Researcher: The surface this minibinder covers combines an aromatic strand-and-loop patch with a helix and several charged loops. It belongs to a chalcone isomerase domain-containing protein from Limnohabitans.

The target sequence: MWRIVLAAVLGVGSAFAQSAYAENSRPEVASLKAAKPTSPVRLRVWGFEVYDARLWAPAAFRHTQYAEHPFALELQYLRRLEGAAIASSSVSEMRRVGSFTDAQAQSWGDALRSIFPNIGPGERITGVNLPGVGVEFWVNGQRVGAVSDPIFARLFFGIWLSERTSEPQLRVKLLQGLTP

The starting binder, 63 residues long: MENLTEIEKEFAKEAYEKYKKMSTEDLEKFYSDLIEKGKEYEDNQGYPIVLRIVKQILEERAQ

Computed backbone of the complex, before any changes:
């Protein structure tokens, strides 16, 4: 019964074990030297909990210049969503962050639709910023694709990290404790 | 909606069960906010479902 696993997680040593387990169970952030996770922050839309978001950021990270730093954004989903809907919403939200052509929107939307699967509760999508290169995508610890375009990377992570985000309270909490 | 995916059908059922518990006054305010912000939501697959469910409940209560 899964009670044995829960008991191991709930012990006092499990505070250390949970932290170490979370870091060890995240192959998607293994290449980010000395990156530390932020506290998760929950997105709610229309009364529904959508995901918990957290950053994995090295000590040198400057959030006002996020595109210039290696880091990861992890979204742990709390409900089922279609991958195509996630892709479409991402491109739509990127338009709040900055300008891009319809050709770029089409190309980036097609790429994200090919990368994002349908996702369910407890599953995660992680974007890893490769400064000057683009975004590498991971789902549940498996690399699923990339968009090798630094303009895309800035706009995509800007959905959460830019002052132009549609979710300013989420941004404030997500950046809490990080250096400007 | 006859073209809803299985995920969308599940969401619609959850939305109905959640919103039917709201007061009529709160639900009317929520509906007004959804209409006002409709342009911002046009690419979100959940918006037309939430909008229709809220309208459905309000119509049921008006009978």
């Amino acid at each position: 019964m899964w009670r044995i696993v829960l008991a191991a997680v709930l012990g006092v040593g499990s505070a250390f074990a949970q932290s170490a387990y979370a870091e060890n169970s995240r192959p998607e952030v293994a290449s980010l030297k000395a990156a530390k996770p932020t506290s998760p922050v929950r997105l709610r839309v229309w009364g529904f909990e959508v995901y918990d978001a957290r950053l994995w950021a090295p000590a040198a990270f400057r959030h006002t210049q996020y595109a210039e730093h290696p880091f990861a954004l992890e979204l742990q989903y709390l409900r089922r969503l279609e991958g195509a809907a996630i892709a479409s919403s991402s491109v739509s939200e990127m338009r709040r962050v900055g300008s891009f052509t319809d050709a770029q929107a089409q190309s980036w939307g097609d790429a994200l639709r090919s990368i994002f699967p349908n996702i369910g509760p407890g599953e995660r999508i992680t974007g890893v910023n490769l400064p000057g290169v683009g975004v590498e995508f991971w789902v549940n610890g498996q690399r699923v694709g990339a968009v090798s375009d630094p303009i895309f990377a800035r706009l995509f992570f800007g959905i959460w990290l830019s002052e132009r985000t549609s979710e300013p309270q989420l941004r404030v909490k997500l950046l809490q404790g990080l250096t400007p | 909606m006859e073209n809803l995916t299985e995920i969308e059908k599940e969401f619609a059922k959850e939305a109905y069960e959640k919103y039917k518990k709201m007061s009529t006054e709160d639900l009317e305010k929520f509906y007004s906010d959804l209409i006002e912000k409709g342009k911002e939501y046009e690419d979100n697959q959940g918006y037309p479902i939430v909008l229709r469910i809220v309208k459905q409940i309000l119509e049921e209560r008006a009978q």

How do they meet?

Modeller: Binder helix 1 runs along the target's Phe48, Arg79, Arg80 and Glu82. Helices 2 and 3 gather around target Trp46, and the loop between them reaches target Ala85 and Ser92. All structures and binding effects here are computed, not measured.

Researcher: In that binder loop, Asp43 rests against target Ser92 and hydrogen-bonds to it. What does D43G do?

Modeller: Computed binding goes up, and this mutant becomes the parent sequence. Gly43 only grazes target Ser89 and Ser92, but binder Glu42 gains a backbone hydrogen bond with Ser92, while binder Tyr19 loses contact with target Phe48. Glycine's flexibility may let the loop settle more comfortably.

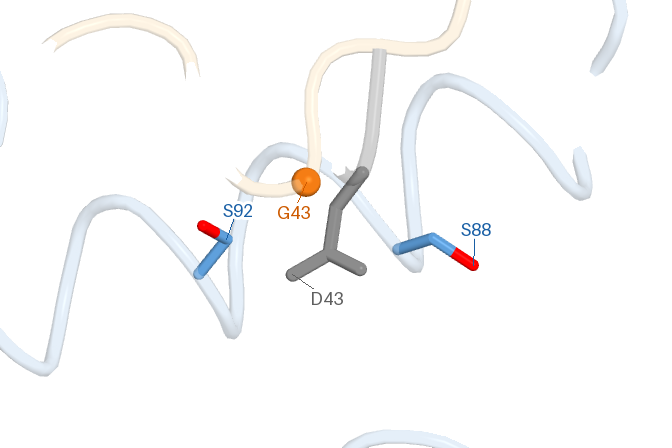
D43G, with the old side chain gray, the new residue orange, and target Ser88 and Ser92 blue. These views use one predicted model apiece and draw its polar contacts as dashes; the text counts only contacts that most of the models share.

Researcher: Ala15 in binder helix 1 sits against target Phe48. How does A15M fare?

Modeller: Predicted binding is much weaker. No reliable bound arrangement emerges, so I can only infer that methionine is too long for the space beside the ring.

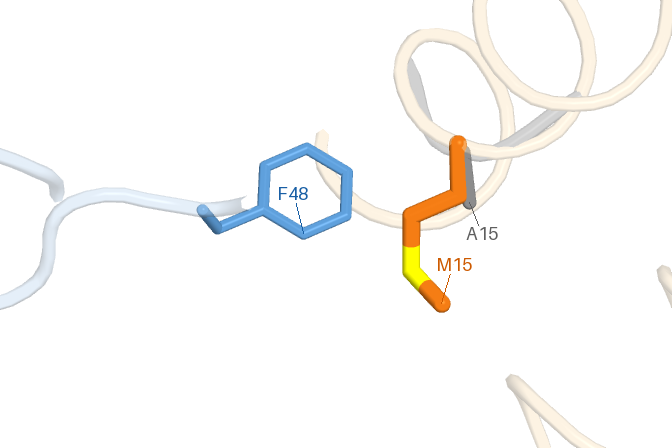
A15M overlaid on the parent pose, beside target Phe48.

Researcher: And A15I, at the same contact with target Phe48?

Modeller: Computed binding drops sharply, again without a dependable placement. Isoleucine is shorter than methionine but branched, and both results suggest there is little spare room.

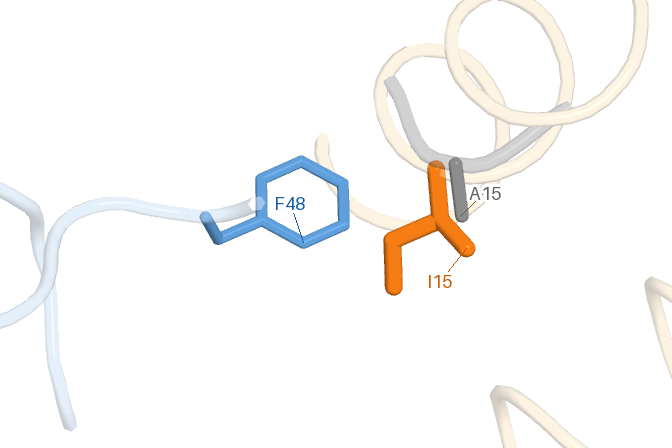
A15I overlaid on the parent pose, with target Phe48.

Researcher: Binder Ile7, early in helix 1, touches target Arg80, Leu81 and Glu82. What about I7P?

Modeller: The predicted effect is negative. The binder shifts, and proline merely brushes target Val12 and Glu82. Binder Thr5 loses its hydrogen bond and packing with Glu82, though binder Glu8 also escapes that residue's like charge. Proline probably disturbs the start of the helix and offers less packing surface.

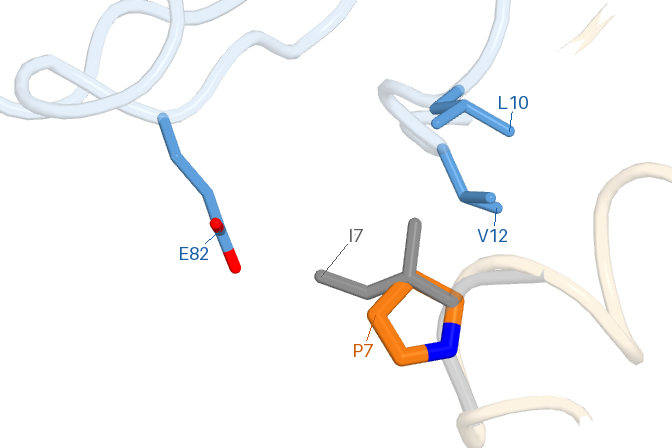
I7P with the parent overlaid on the new pose, near target Leu10, Val12 and Glu82.

Researcher: Glu40 in binder helix 2 makes only glancing contact with target Glu93 and Arg96. What happens with E40K?

Modeller: Predicted binding is stronger, so E40K joins D43G in the parent sequence. Lys40 forms a salt bridge with target Glu167, lies against Ser166 and makes a backbone hydrogen bond with Arg96. A positive charge plausibly suits a spot near two target glutamates.

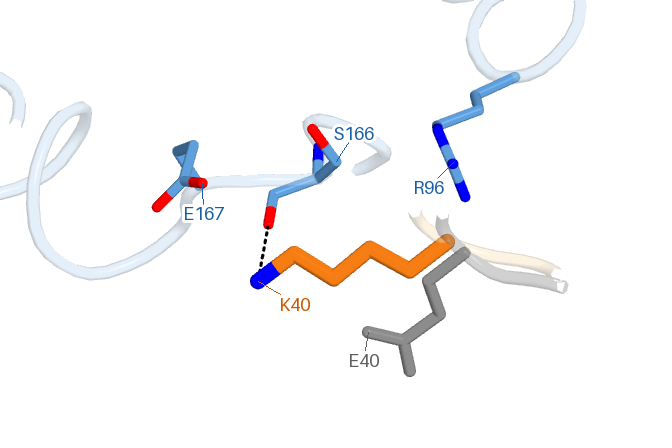
E40K with target Arg96, Ser166 and Glu167.

Researcher: Binder Tyr19, in helix 1, hydrogen-bonds to the backbone of target Trp46. What does Y19F change?

Modeller: Computed binding stays about level, and the parent sequence is kept. The bond disappears with the hydroxyl, but the ring now meets target Phe48, which may compensate.

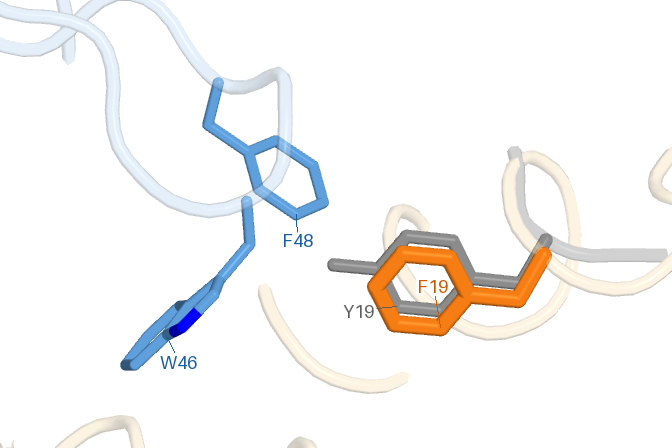
Y19F with target Trp46 and Phe48.

Researcher: Lys39 in binder helix 2 has a backbone hydrogen bond with target Arg96. How does K39E compare?

Modeller: The predicted effect is roughly neutral, and the replacement is not adopted. Glutamate keeps the same bond, presumably because a backbone contact depends little on side-chain charge.

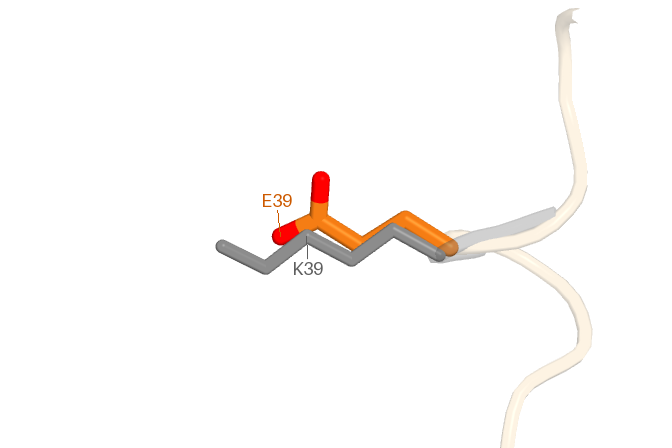
K39E, with no target residue near enough to draw.

Researcher: Binder Gly38, also in helix 2, has no consistent target contact. What about G38A?

Modeller: Predicted binding is far weaker, and the complex cannot be modelled with confidence. Interface contacts don't explain this; perhaps the added methyl crowds the binder's own fold.

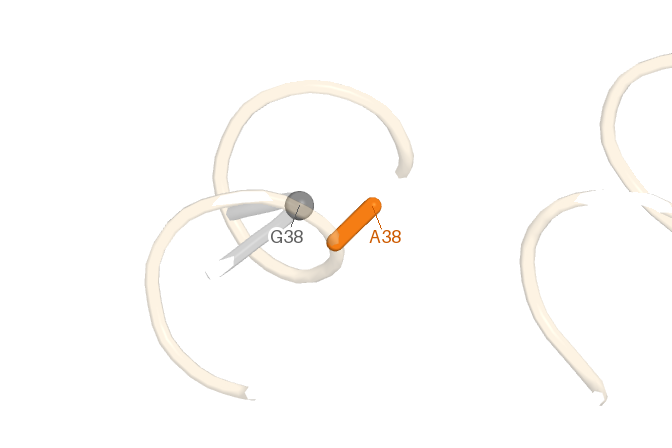
G38A overlaid on the parent pose, with no target residue in drawing range.

Researcher: Gln45 in the binder loop leans on target Ala85. What follows from Q45P?

Modeller: Computed binding is essentially unchanged, so the parent sequence keeps glutamine. Proline touches Ala85 too, suggesting that the loop accommodates its rigid ring at this point.

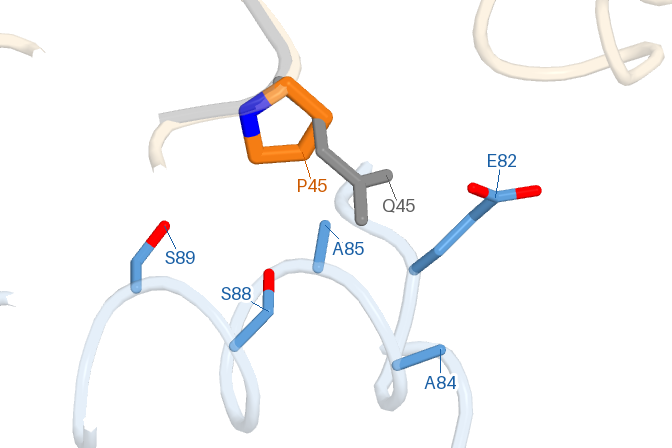
Q45P with target Glu82, Ala84, Ala85, Ser88 and Ser89.

Researcher: Tyr41 in binder helix 2 packs against target Trp46. How does the Y41L mutant do?

Modeller: The predicted effect is strongly negative. Leucine still reaches Trp46, but binder Lys40 loses target Ser166 and Glu167 and ends up near the like charge of target Arg96. The tyrosine ring may hold this end of the helix in position.

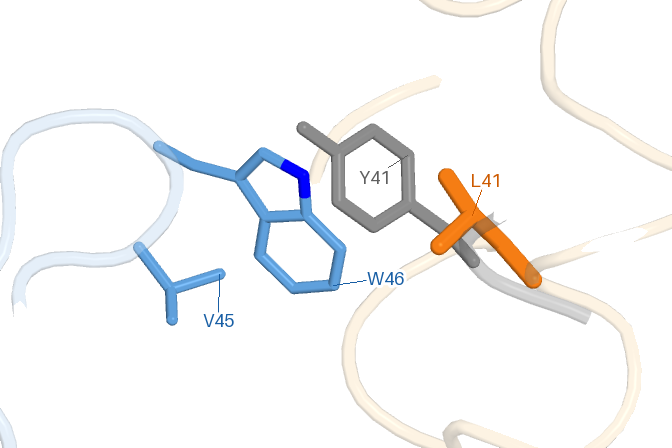
Y41L with target Val45 and Trp46.

Researcher: Next door in the loop, binder Glu42 has that backbone hydrogen bond with target Ser92. What does E42Y do?

Modeller: Computed binding goes down steeply, and no trustworthy pose is found. The backbone contact alone doesn't account for that, although a bulky ring might interfere with how the loop sits.

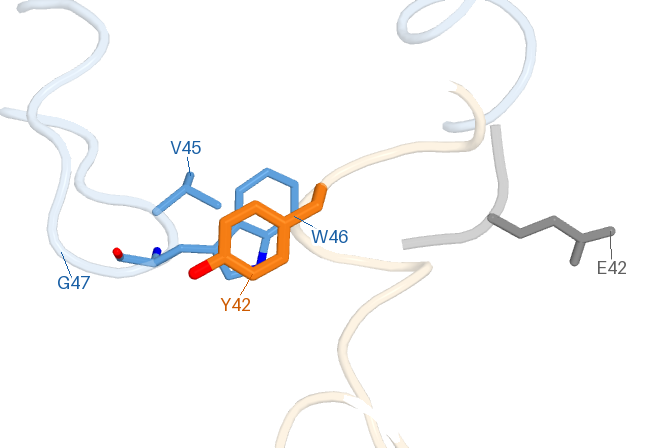
E42Y overlaid on the parent pose, with target Val45, Trp46 and Gly47.

Researcher: Phe11 in binder helix 1 contacts target Phe48 and Arg79. And F11M?

Modeller: That mutant has much weaker predicted binding. Methionine touches target Trp46 and Phe48 but no longer Arg79. A flexible chain is probably a poor substitute for a broad, flat ring here.

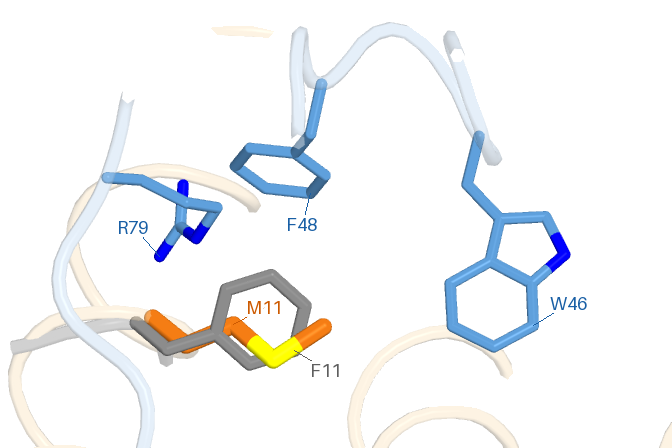
F11M with target Trp46, Phe48 and Arg79.

Researcher: Binder Phe30, in helix 2, lies against target Trp46. What is the result of F30L?

Modeller: Computed binding goes down a long way. Leucine keeps the Trp46 contact, yet the binder moves, separating its Thr5 from target Glu82 and its Ile7 from target Arg80. A smaller side chain seems to reseat the binder at the expense of distant contacts.

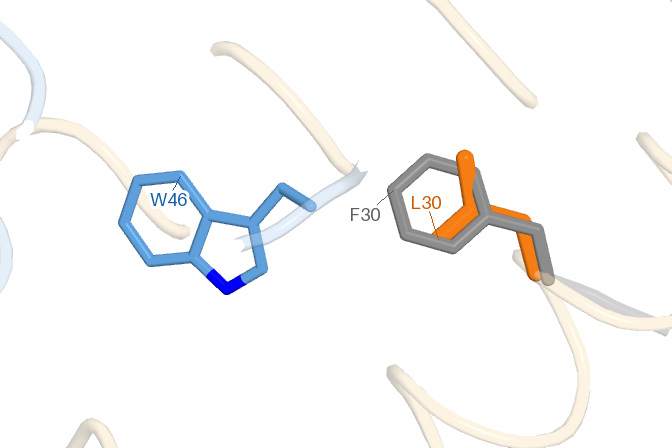
F30L with the parent overlaid on the new pose, beside target Trp46.

Researcher: Back at binder Tyr41 and its contact with target Trp46, what about Y41M?

Modeller: Predicted binding is far weaker. Methionine touches Trp46 and binder Tyr19 regains target Phe48, but binder Lys40 loses target Ser166 and Glu167, and binder Glu42 loses its bond with target Ser92. As with leucine, hydrophobic contact alone appears insufficient to keep the neighbours in place.

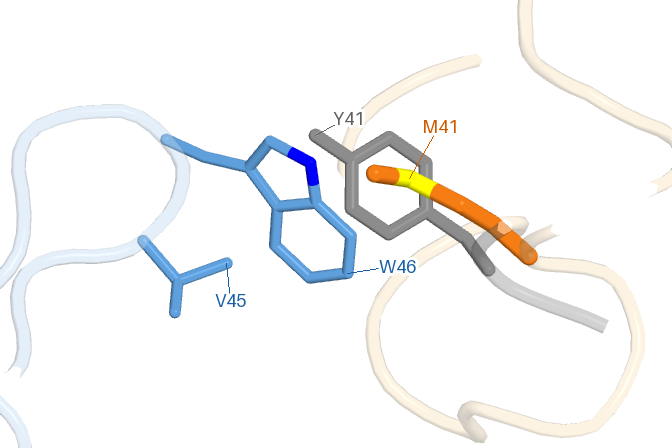
Y41M with target Val45 and Trp46.

Researcher: Binder Lys40 engages target Arg96, Ser166 and Glu167. How does K40P turn out?

Modeller: Computed binding goes down. Proline rests on Arg96, without lysine's salt bridge or the backbone bond. Binder Glu42 and Gln45 lose target Ser92 and Ala85 respectively, although binder Tyr19 recovers target Phe48. Both the missing charge and strain in the helix could contribute.

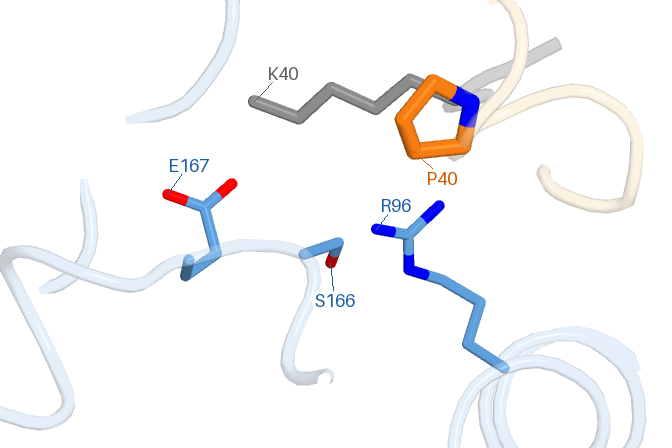
K40P with target Arg96, Ser166 and Glu167.

Researcher: What does A15S do, where binder Ala15 meets target Phe48?

Modeller: Its predicted effect is negative, though less so than the bulkier replacements. Serine hardly reaches the ring. Together, these mutants suggest that the position needs something both small and nonpolar.

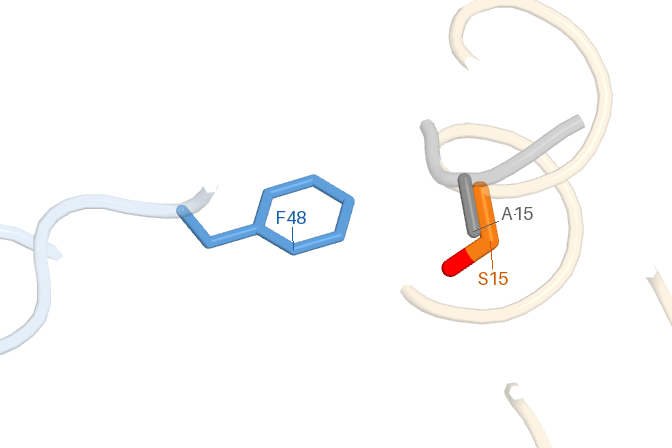
A15S with target Phe48.

Researcher: Glu14 in binder helix 1 lies along target Phe48 and forms a salt bridge with Arg79. What happens with E14L?

Modeller: Predicted binding becomes much weaker, with no credible bound arrangement to inspect. Leucine could in principle pack against the ring, but it cannot pair with arginine, which is a likely cause.

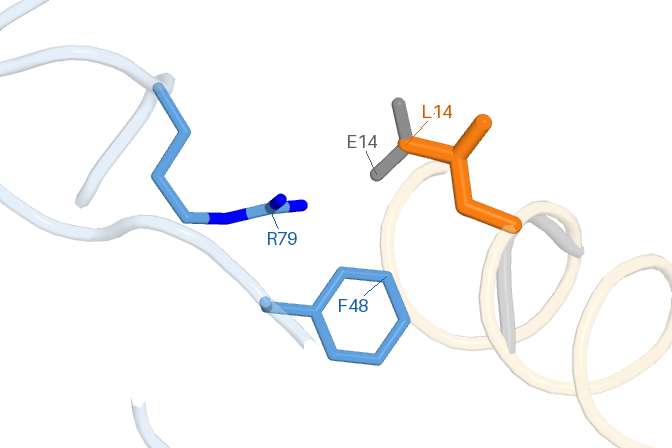
E14L overlaid on the parent pose, with target Phe48 and Arg79.

Researcher: Binder Lys18, in helix 1, touches target Gly47 and Phe48 and hydrogen-bonds to the Gly47 backbone. What about K18T?

Modeller: Predicted binding is weaker. The binder shifts, and its Thr18 and Tyr19 both touch target Phe48, but the Gly47 contacts are gone. Threonine is probably too short to reach that backbone.

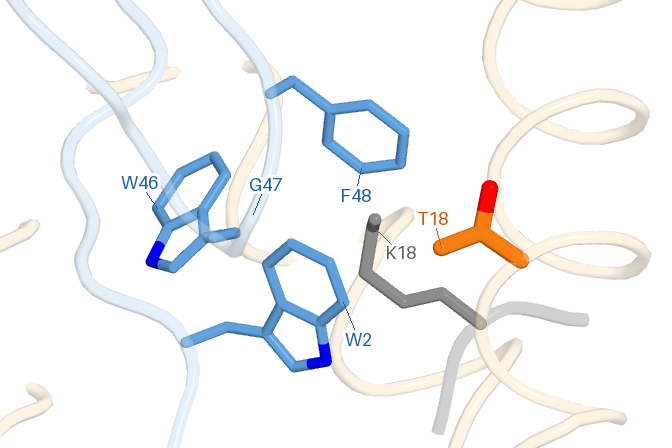
K18T with the parent overlaid on the new pose, near target Trp2, Trp46, Gly47 and Phe48.

Researcher: Which design comes out best overall?

Modeller: The one carrying D43G and E40K, whose predicted binding is much stronger than the starting binder's. Its interface is modelled with confidence, and in that model binder Gly43 also makes a backbone hydrogen bond with target Ser88.

Its sequence: MENLTEIEKEFAKEAYEKYKKMSTEDLEKFYSDLIEKGKKYEGNQGYPIVLRIVKQILEERAQ

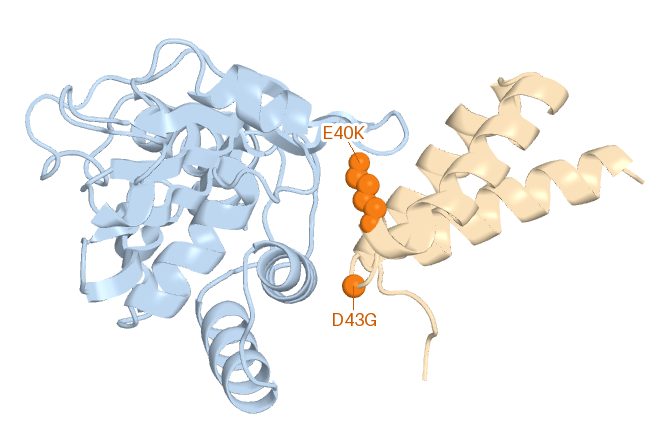
The final complex, with the target pale blue, the binder pale orange, and the D43G and E40K replacements as orange spheres.

Researcher: So what does this target want from a binder?

Modeller: The predictions favor a close fit around target Trp46 and Phe48. On the binder, that means aromatic rings at Phe11, Phe30 and Tyr41 and a small, nonpolar Ala15. Binder Leu34, Asn44, Tyr47 and Val50 also surround Trp46, but no mutant tests them.

Around that core, they favor binder Glu14 paired with target Arg79, binder Lys18 reaching the backbone of target Gly47, and binder Lys40 paired with target Glu167, along with Ile7 packing at the start of helix 1 and a flexible Gly43 in the binder loop. Binder positions 19, 39 and 45 each tolerate the one replacement tried.

They disfavor added bulk at binder positions 15, 38 and 42, proline at helical positions 7 and 40, and aliphatic substitutes for the three core rings, even when the substitute still touches the same target aromatic.